# Nanobody mutants against a Thermoprotei nucleotidyl transferase domain

The target is a polymerase nucleotidyl transferase domain-containing protein from Thermoprotei, possibly represented here by a single domain. Its site spans helices, strands and loops, and combines acidic side chains with exposed hydrophobic surface. The binder is a nanobody (VHH).

Target sequence: MGKAKSALASQHEALERAKSFVEKAKARASCLGLTLLGAYLVGSRARGDYLRDSDIDIILVVKGLKNLNFLERLQLFTDTLEPSIDLRIYDAEEWESTENTWINQLKQEAIKIDT

Starting binder sequence: EVQLVESGGGLVQPGGSLRLSCAASGFSFRDVSVIHWVRRAPGKGEELVARILPLNGNTYYADSVKGRFTISADISKNTAYLQMNSLRVEDTAVYYCARRRMRLGPGEPLGGLIHWGQGTLVTVSS

Backbone model:
Amino acid sequence: MGKAKSALASQHEALERAKSFVEKAKARASCLGLTLLGAYLVGSRARGDYLRDSDIDIILVVKGLKNLNFLERLQLFTDTLEPSIDLRIYDAEEWESTENTWINQLKQEAIKIDT
Amino acid sequence: EVQLVESGGGLVQPGGSLRLSCAASGFSFRDVSVIHWVRRAPGKGEELVARILPLNGNTYYADSVKGRFTISADISKNTAYLQMNSLRVEDTAVYYCARRRMRLGPGEPLGGLIHWGQGTLVTVSS
């Protein structure tokens, strides 16, 4: 049982777009004096139940965000954000903590985006 | 409270043009939101047509419409547009405007909320 060719092609394109975005996000973080420690694919494209038009769910893990709220974090990266990307941004200390059940659940499906 | 109101549909011959509008209320295009045009042809499921992130102007198009359709947004009017050129019979569908807000707070599930308009009918026929 396999996916349609259009869905499989969409995954290849999604991964290329994700890598391109992460490269830009890394450069953006560096310009701001922040460190992008990791980027991860989550959601349907990580689980493998994606469709051709599924969003690209990306997590960024960034050192230096502990004093910013979620909107402030998002705004750092909106200039480079693509409309197909659904972005989540965590501070490095939040991501490494084992006390947050949301993050622990995300880590179960997360696939590292290598750039 | 969020409303999206589509307009501009109608009957047009193959090769013709139409411009659809999506007037938004209950949120601002200055928020981080993605506006979609989605279409549903008779007897078929939903097909993504185009996306725009109004805040930065970045767009995405389905392969079936690239080079013929242009999505745009006017932040001051809180309105998105779909310019449809070189229309084909296959473009006949009800066209919907939809919104997805990015949610980043703790406890929010993956994915976002989608709000939909009522749709506007586009018929491409001789």
């Amino acid at each position: 049982m396999g996916k349609a060719k259009s869905a499989l092609a969409s995954q290849h394109e999604a991964l290329e777009r994700a890598k391109s975005f992460v490269e830009k996000a890394k450069a953006r973080a560096s310009c701001l004096g922040l460190t992008l420690l990791g980027a991860y694919l989550v959601g349907s494209r990580a689980r493998g139940d994606y469709l051709r038009d599924s969003d690209i769910d990306i997590i960024l893990v960034v050192k230096g965000l502990k004093n910013l709220n979620f909107l402030e974090r998002l705004q750092l990266f909106t200039d480079t954000l693509e409309p197909s990307i659904d972005l989540r941004i965590y501070d490095a200390e939040e991501w490494e903590s084992t006390e947050n059940t949301w993050i622990n659940q995300l880590k179960q499906e997360a696939i590292k985006i290598d750039t | 409270e969020v409303q999206l109101v589509e307009s501009g549909g109608g009957l047009v011959q193959p090769g013709g043009s139409l411009r659809l509008s999506c007037a938004a209320s209950g949120f601002s295009f200055r928020d981080v939101s993605v506006i979609h045009w989605v279409r549903r042809a008779p007897g078929k499921g939903e097909e993504l047509v185009a996306r725009i992130l109004p805040l930065n102007g970045n767009t995405y198009y389905a392969d079936s419409v690239k080079g013929r359709f242009t999505i745009s947004a006017d932040i001051s009017k809180n309105t998105a547009y779909l310019q449809m050129n070189s229309l084909r019979v296959e473009d006949t569908a009800v066209y919907y405007c939809a919104r997805r807000r990015m949610r980043l707070g703790p406890g929010e599930p993956l994915g976002g909320l989608i709000h939909w308009g009522q749709g506007t009918l586009v018929t491409v026929s001789s």

All structures and binding effects described here are model predictions, not experimental findings. Numbering runs sequentially along each chain and follows no antibody scheme.

In the starting complex, binder Arg51 forms a salt bridge with target Asp55, and binder Arg100 pairs with target Asp55 and Asp86. Binder Val32, Val34, Leu53 and Met102 cover a hydrophobic patch made of target Leu74, Leu81 and Pro83. Each mutant is built on and compared with the baseline, the best design up to that point.

## 1. L53W + T59F

Under L53W + T59F, predicted binding to the target is far worse. In the baseline, binder Leu53 of CDR2 rests against target Leu81 and Pro83, while binder Thr59 only grazes target Glu82 and Pro83. The mutant cannot be placed reliably and is dropped. The aromatic rings may crowd this target loop, but their effects are not separated.

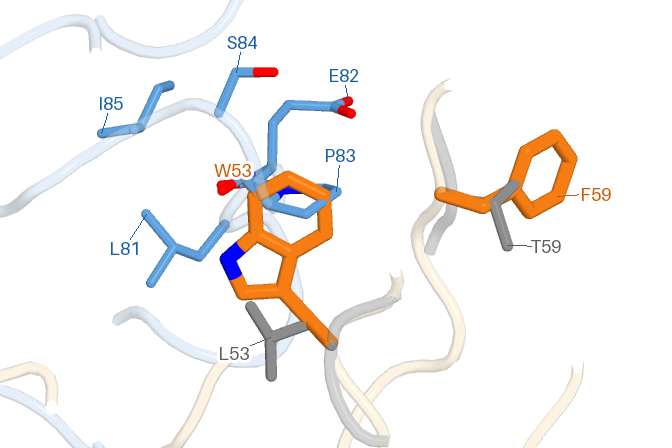
L53W + T59F overlaid on the baseline pose, with old side chains in gray, new ones in orange and target Leu81 to Ile85 in blue. Only one of the repeated predictions is pictured each time, with dashes for its possible hydrogen bonds; a bond that most other predictions lack is treated as absent in the text.

## 2. L55S + N56K

Within the binder, the L55S + N56K change greatly decreases its predicted affinity for the target. Binder Leu55 originally lies against target Thr78, and binder Asn56 hydrogen bonds to the backbone of target Thr78 and Leu81. No dependable pose emerges, plausibly because serine offers less nonpolar surface and lysine cannot reproduce the geometry of a short amide. The baseline stands.

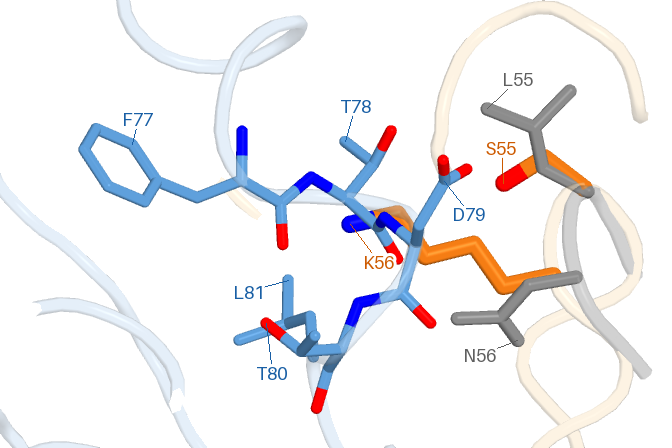
L55S + N56K overlaid on the baseline pose, beside target Phe77 to Leu81.

## 3. G107L

For the G107L mutant, modelled binding to the target probably deteriorates. Binder Gly107 in CDR3 makes only marginal contact with target Trp102, and with leucine the binding mode becomes uncertain. That contact does little to explain the loss, although a branched hydrophobic side chain may suit this part of the loop poorly. The mutation is not kept.

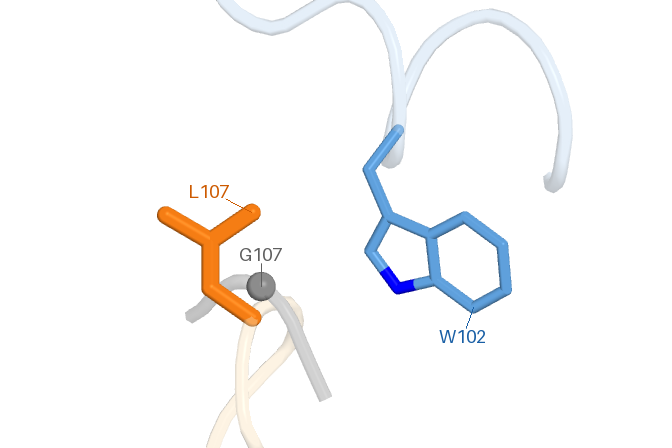
G107L beside target Trp102.

## 4. G107N + L110F

The computed verdict on G107N + L110F is improved binding. Binder Asn107 gains a hydrogen bond to target Asn100. Whereas binder Leu110 only brushes target Arg88, Phe110 sits against target Val42, Asp57, Ile59, Asp86, Arg88 and Leu106, suggesting that the ring fills a recess that leucine leaves open.

Neighbouring CDR3 residues also engage: the backbones of binder Pro106 and Glu108 hydrogen bond to target Tyr90 and Arg88, respectively, and binder Pro109 meets target Trp102. Either mutation could contribute, and both enter the baseline.

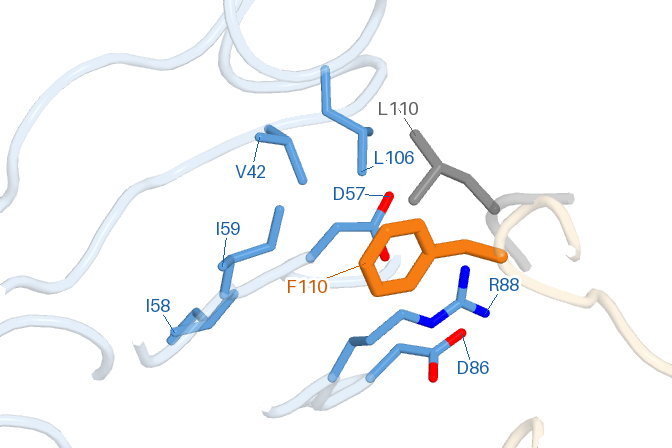
L110F among target Val42, Asp57, Ile59, Asp86, Arg88 and Leu106.

## 5. N58D + R103S

Applied to this binder, N58D + R103S is predicted to be highly detrimental to binding the target. In the baseline, binder Asn58 hydrogen bonds to the backbone of target Leu81, and binder Arg103 lies against the like-charged target Arg88. The mutant has no reliable pose and is set aside. Aspartate lacks the amide hydrogen bond donor of asparagine, a possible cause that this pair alone cannot establish.

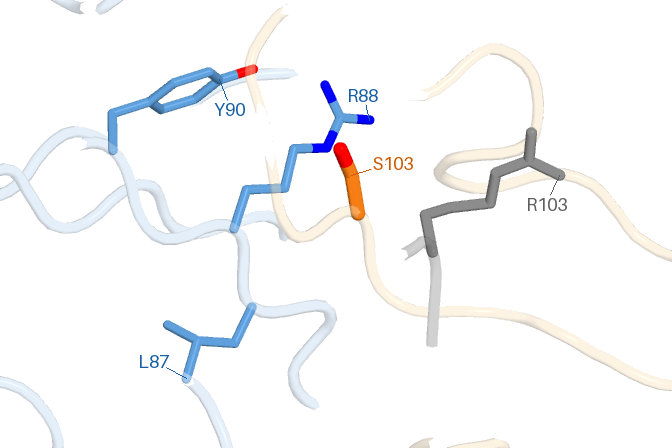
R103S near target Leu87, Arg88 and Tyr90.

## 6. L55I

Under L55I, binding to the target is predicted to be better. Both leucine and isoleucine at binder position 55 contact target Thr78, and the only new feature is a presumably unfavorable approach of binder Lys66 to target Arg17. The contacts therefore do not explain the gain, though β-branching might steady CDR2. L55I is carried forward.

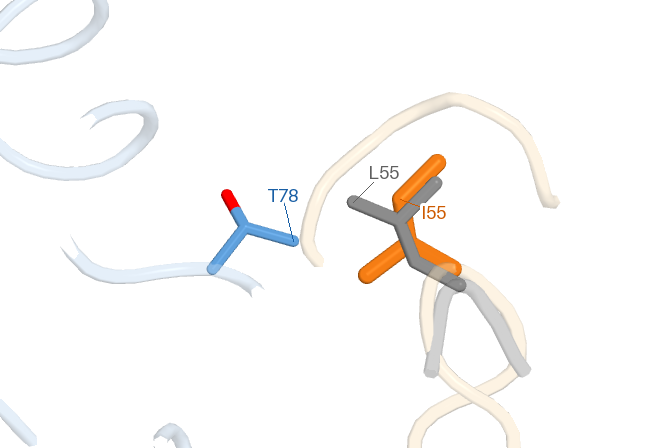
L55I beside target Thr78.

## 7. L104I + G105A

Within the binder, the L104I + G105A change does not appreciably alter its predicted affinity for the target. Binder residue 104 still rests on target Leu71, and binder residue 105 still skims target Phe70 and Arg88. Binder Lys66 is no longer close to target Arg17, with no evident benefit. These conservative mutations appear tolerated, but the baseline is unchanged.

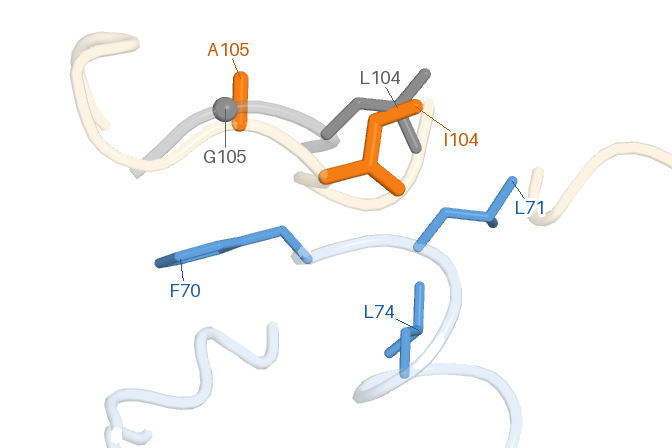
L104I + G105A near target Phe70, Leu71 and Leu74.

## 8. V32D + P109K

For the V32D + P109K mutant, binding to the target is expected to deteriorate sharply. In the baseline, binder Val32 of CDR1 lightly touches target Leu81, and binder Pro109 lies against target Trp102. Both mutations bring charge to nonpolar surfaces, and losing proline may also loosen CDR3. The complex cannot be modelled with confidence, and neither mutation is kept.

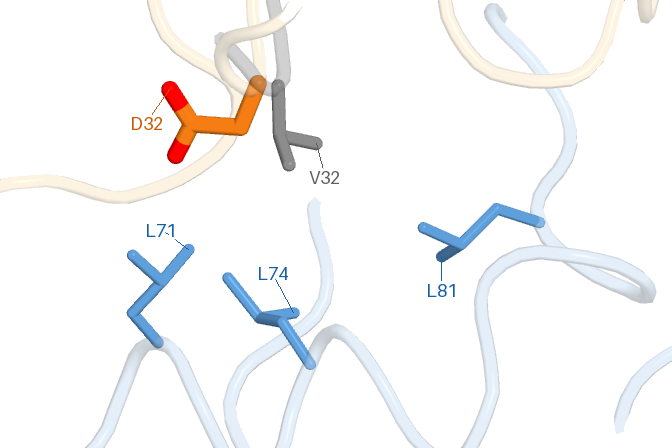
V32D overlaid on the baseline pose, with target Leu71, Leu74 and Leu81.

## 9. G105S + F110L

The predicted verdict on G105S + F110L is reduced binding. Binder Ser105, like the glycine it replaces, is peripheral, just reaching target Phe70. Binder Leu110 holds none of the ring's contacts with target Val42, Asp57, Asp86, Arg88 and Leu106. Binder Glu108 also loses its backbone hydrogen bond to target Arg88, and binder Arg100 its packing against target Asp55.

Together with mutant 4, this suggests that binder Phe110 anchors the loop, although neither mutant isolates it. The baseline is retained.

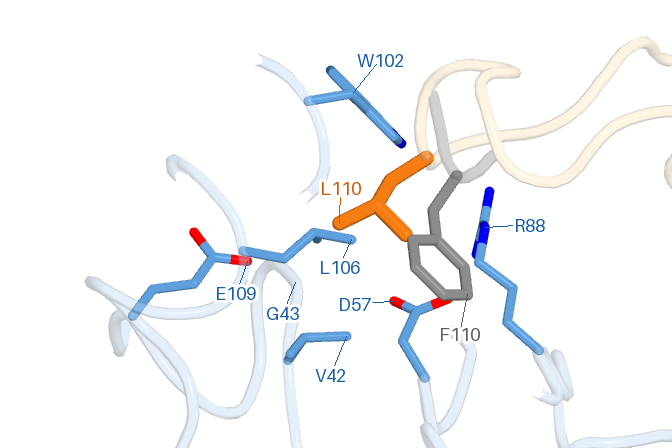
F110L among target Val42, Asp57, Arg88, Trp102 and Leu106.

## 10. T59V + R103S

Applied to this binder, T59V + R103S is predicted to be beneficial for binding the target. Binder residue 59 remains marginal, with valine grazing target Pro83. Binder Arg103 contacts target Asp86 but lies close to target Arg88, whereas Ser103 merely brushes target Leu74. Relief of repulsion between the arginines is a plausible explanation, though valine may contribute, and binder Lys66 also moves away from target Arg17.

Both mutations join the baseline. Because R103S is compatible with a gain here, N58D becomes the likelier cause of the loss in mutant 5.

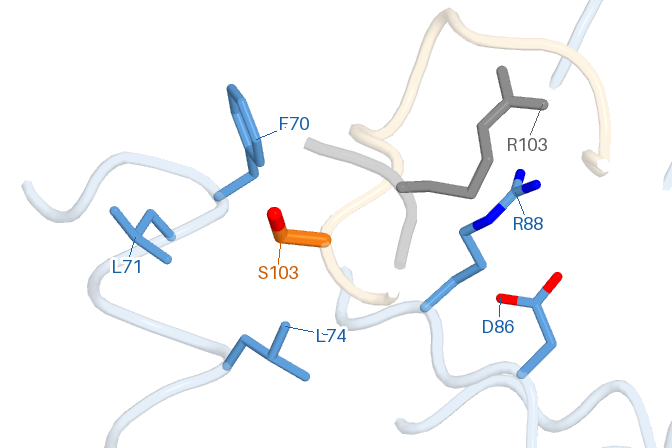
R103S with target Phe70, Leu71, Leu74, Asp86 and Arg88.

## 11. L53E + S103T

Under L53E + S103T, modelled binding to the target is far worse. Binder Leu53 covers target Leu81 and Pro83, while binder Ser103 hardly reaches target Leu74. The mutant gives no trustworthy pose and is discarded. A carboxylate on the hydrophobic patch seems more likely to be responsible than an extra methyl group at the periphery.

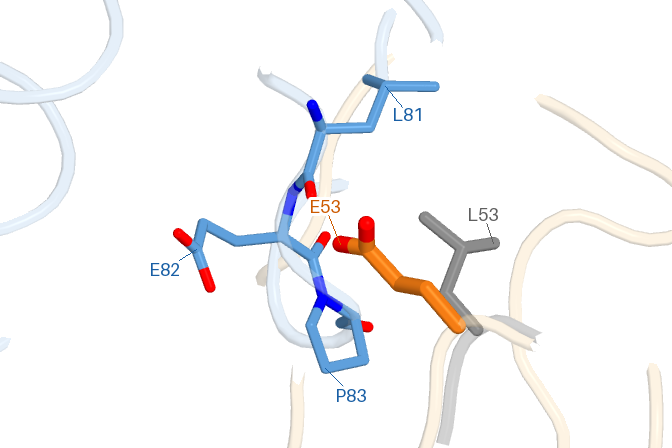
L53E overlaid on the baseline pose, beside target Leu81, Glu82 and Pro83.

## 12. L53D + S103W

Within the binder, the L53D + S103W change greatly decreases its computed affinity for the target. The same baseline contacts are at stake, and again no pose is reliable. Binder Asp53 would be costly to desolvate against target Leu81 and Pro83, and binder Trp103 may be too bulky near target Leu74. The effects cannot be separated, and the baseline stands.

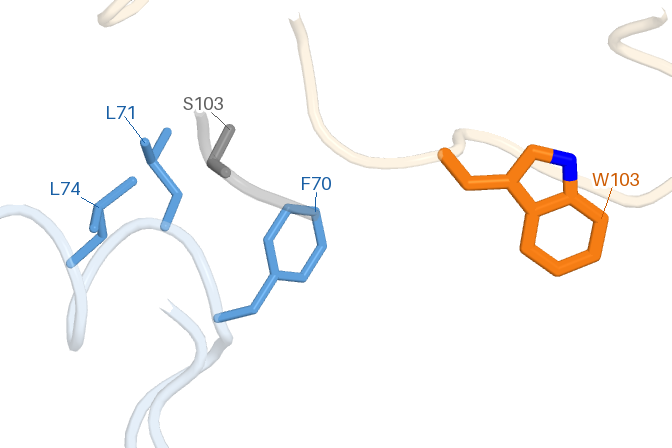
S103W overlaid on the baseline pose, near target Phe70, Leu71 and Leu74.

## 13. I55V + G111D

For the I55V + G111D mutant, predicted binding to the target deteriorates. Binder Ile55 has no persistent contact in the current baseline, whereas Val55 reaches target Thr78. Binder Gly111 lightly touches target Asp55 and Asp86, and its replacement puts a negative charge near target Asp57. Repulsion from this acidic cluster is the likelier cause, and the pair is not kept.

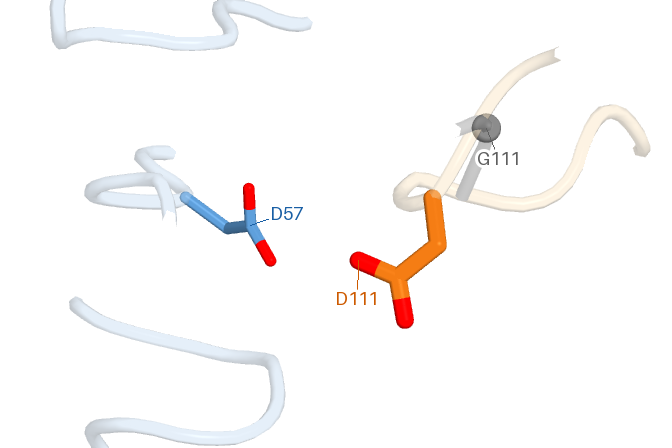
G111D beside target Asp57.

## 14. L53F + L104V

The modelled verdict on L53F + L104V is greatly reduced binding. Binder Phe53 keeps the leucine's contacts with target Leu81 and Pro83 and adds target Glu82. Binder residue 104 stays marginal near target Phe70, now also grazing target Leu71, and binder Met102 gains contact with target Leu87. These added contacts do not explain the loss, which may reflect a poorer fit in shape. The baseline is unchanged.

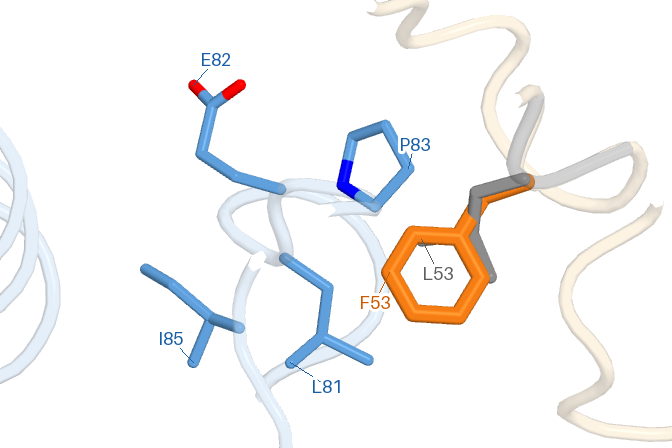
L53F with target Leu81, Glu82, Pro83 and Ile85.

## 15. N58V + R101G

Applied to this binder, N58V + R101G is predicted to be detrimental to binding the target. Binder residue 58 trades its hydrogen bond to the target Leu81 backbone for packing against target Glu82 and Pro83. Binder Arg101 has no stable contact, and Gly101 only skims target Asp86. A new backbone hydrogen bond from binder Gly105 to target Arg88 does not compensate.

Loss of the amide would agree with mutant 5, although glycine may also make CDR3 too flexible. Neither mutation is retained.

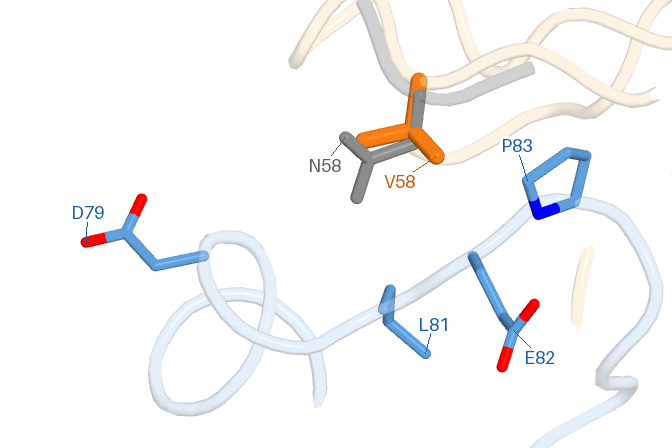
N58V near target Asp79, Leu81, Glu82 and Pro83.

## 16. R100N

Under R100N, binding to the target is expected to be far worse. Binder Arg100 forms salt bridges with target Asp55 and Asp86 and a hydrogen bond to the backbone of target Pro83. With asparagine, no convincing pose remains. This single mutation isolates the importance of the arginine, presumably for its charge and reach, and the baseline keeps it.

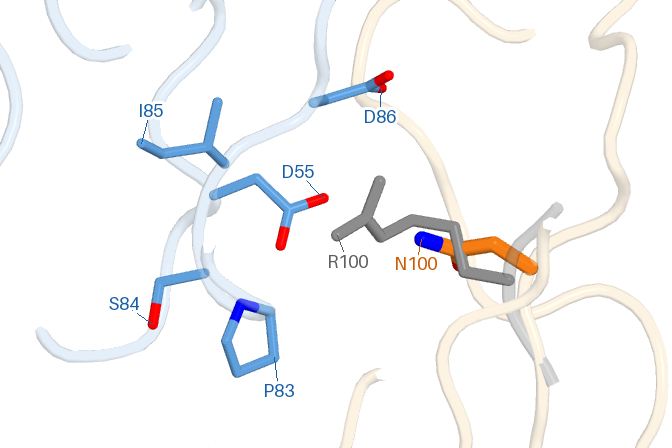
R100N overlaid on the baseline pose, with target Asp55 and Pro83 to Asp86.

## 17. R100G + F110N

Within the binder, the R100G + F110N change sharply decreases its predicted affinity for the target. It removes both the arginine that pairs with target Asp55 and Asp86 and the ring seated against target Val42, Asp57, Asp86 and Arg88. The mutant cannot be positioned reliably and is dropped. Since replacing binder Arg100 alone is already very costly, the result says little about binder position 110.

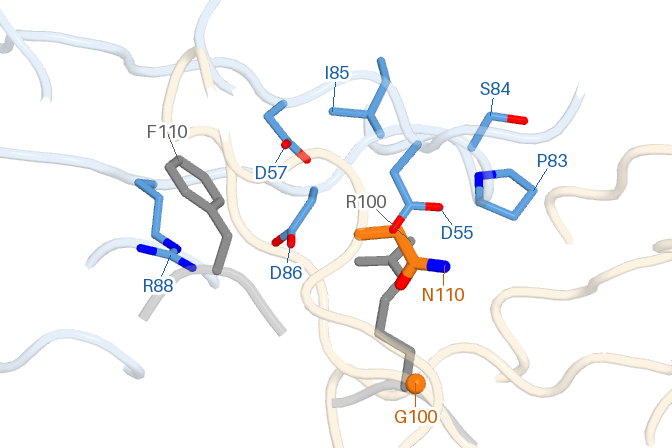
R100G + F110N overlaid on the baseline pose, with target Asp55, Asp57, Pro83, Asp86 and Arg88.

## 18. L53Y

For the L53Y mutant, computed binding to the target deteriorates severely. Like phenylalanine, binder Tyr53 retains contact with target Leu81 and Pro83 and adds target Glu82, but binder Val32 loses its packing against target Leu74. The larger ring may keep neighbouring residues from seating properly. This isolated mutation supports the inference that an aromatic residue here also harms mutants 1 and 14, and leucine is retained.

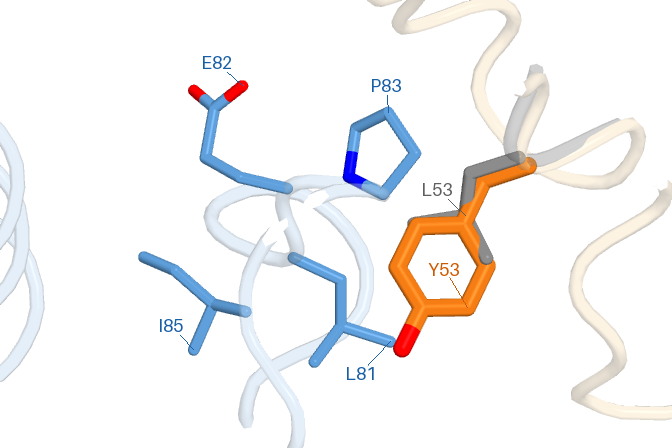
L53Y with target Leu81, Glu82, Pro83 and Ile85.

## Best design

The best design is mutant 10, which carries L55I + T59V + R103S + G107N + L110F relative to the start. Its predicted binding is far better than that of the starting binder, and its interface is modelled with moderate confidence.

Final binder sequence: EVQLVESGGGLVQPGGSLRLSCAASGFSFRDVSVIHWVRRAPGKGEELVARILPINGNVYYADSVKGRFTISADISKNTAYLQMNSLRVEDTAVYYCARRRMSLGPNEPFGGLIHWGQGTLVTVSS

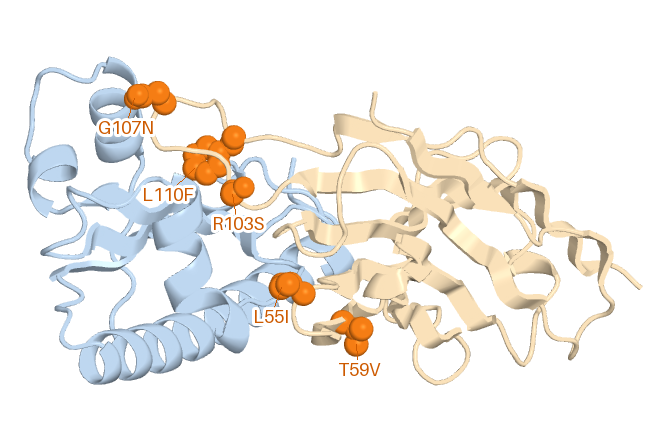
The final complex, with the target in pale blue, the binder in pale orange and side chains that differ from the start as orange spheres.

## What the target wants from a binder

The predictions favor long, positive side chains facing target Asp55 and Asp86, supplied by binder Arg100 and, on contact evidence alone, binder Arg51. Over target Leu74, Leu81 and Pro83 they favor nonpolar, nonaromatic side chains, most clearly binder Leu53, accompanied by binder Val32, Val34 and Met102. Amides at binder positions 56 and 58 appear to suit the backbone of target Thr78 and Leu81, and isoleucine is preferred to leucine at binder position 55.

Further along CDR3, the favored combination is an aromatic binder Phe110 against target Val42 and Arg88, a polar binder Asn107 beside target Asn100, and binder Pro109 on target Trp102. A small, neutral binder Ser103 is favored together with binder Val59.

The predictions argue against aromatic or acidic residues at binder position 53, replacement of binder Arg100, and leucine at binder position 107. Paired mutations also caution against removing the CDR2 amides, placing charge on the target's nonpolar surfaces, or bringing an acidic side chain near target Asp57. Extra contacts alone do not ensure better predicted binding.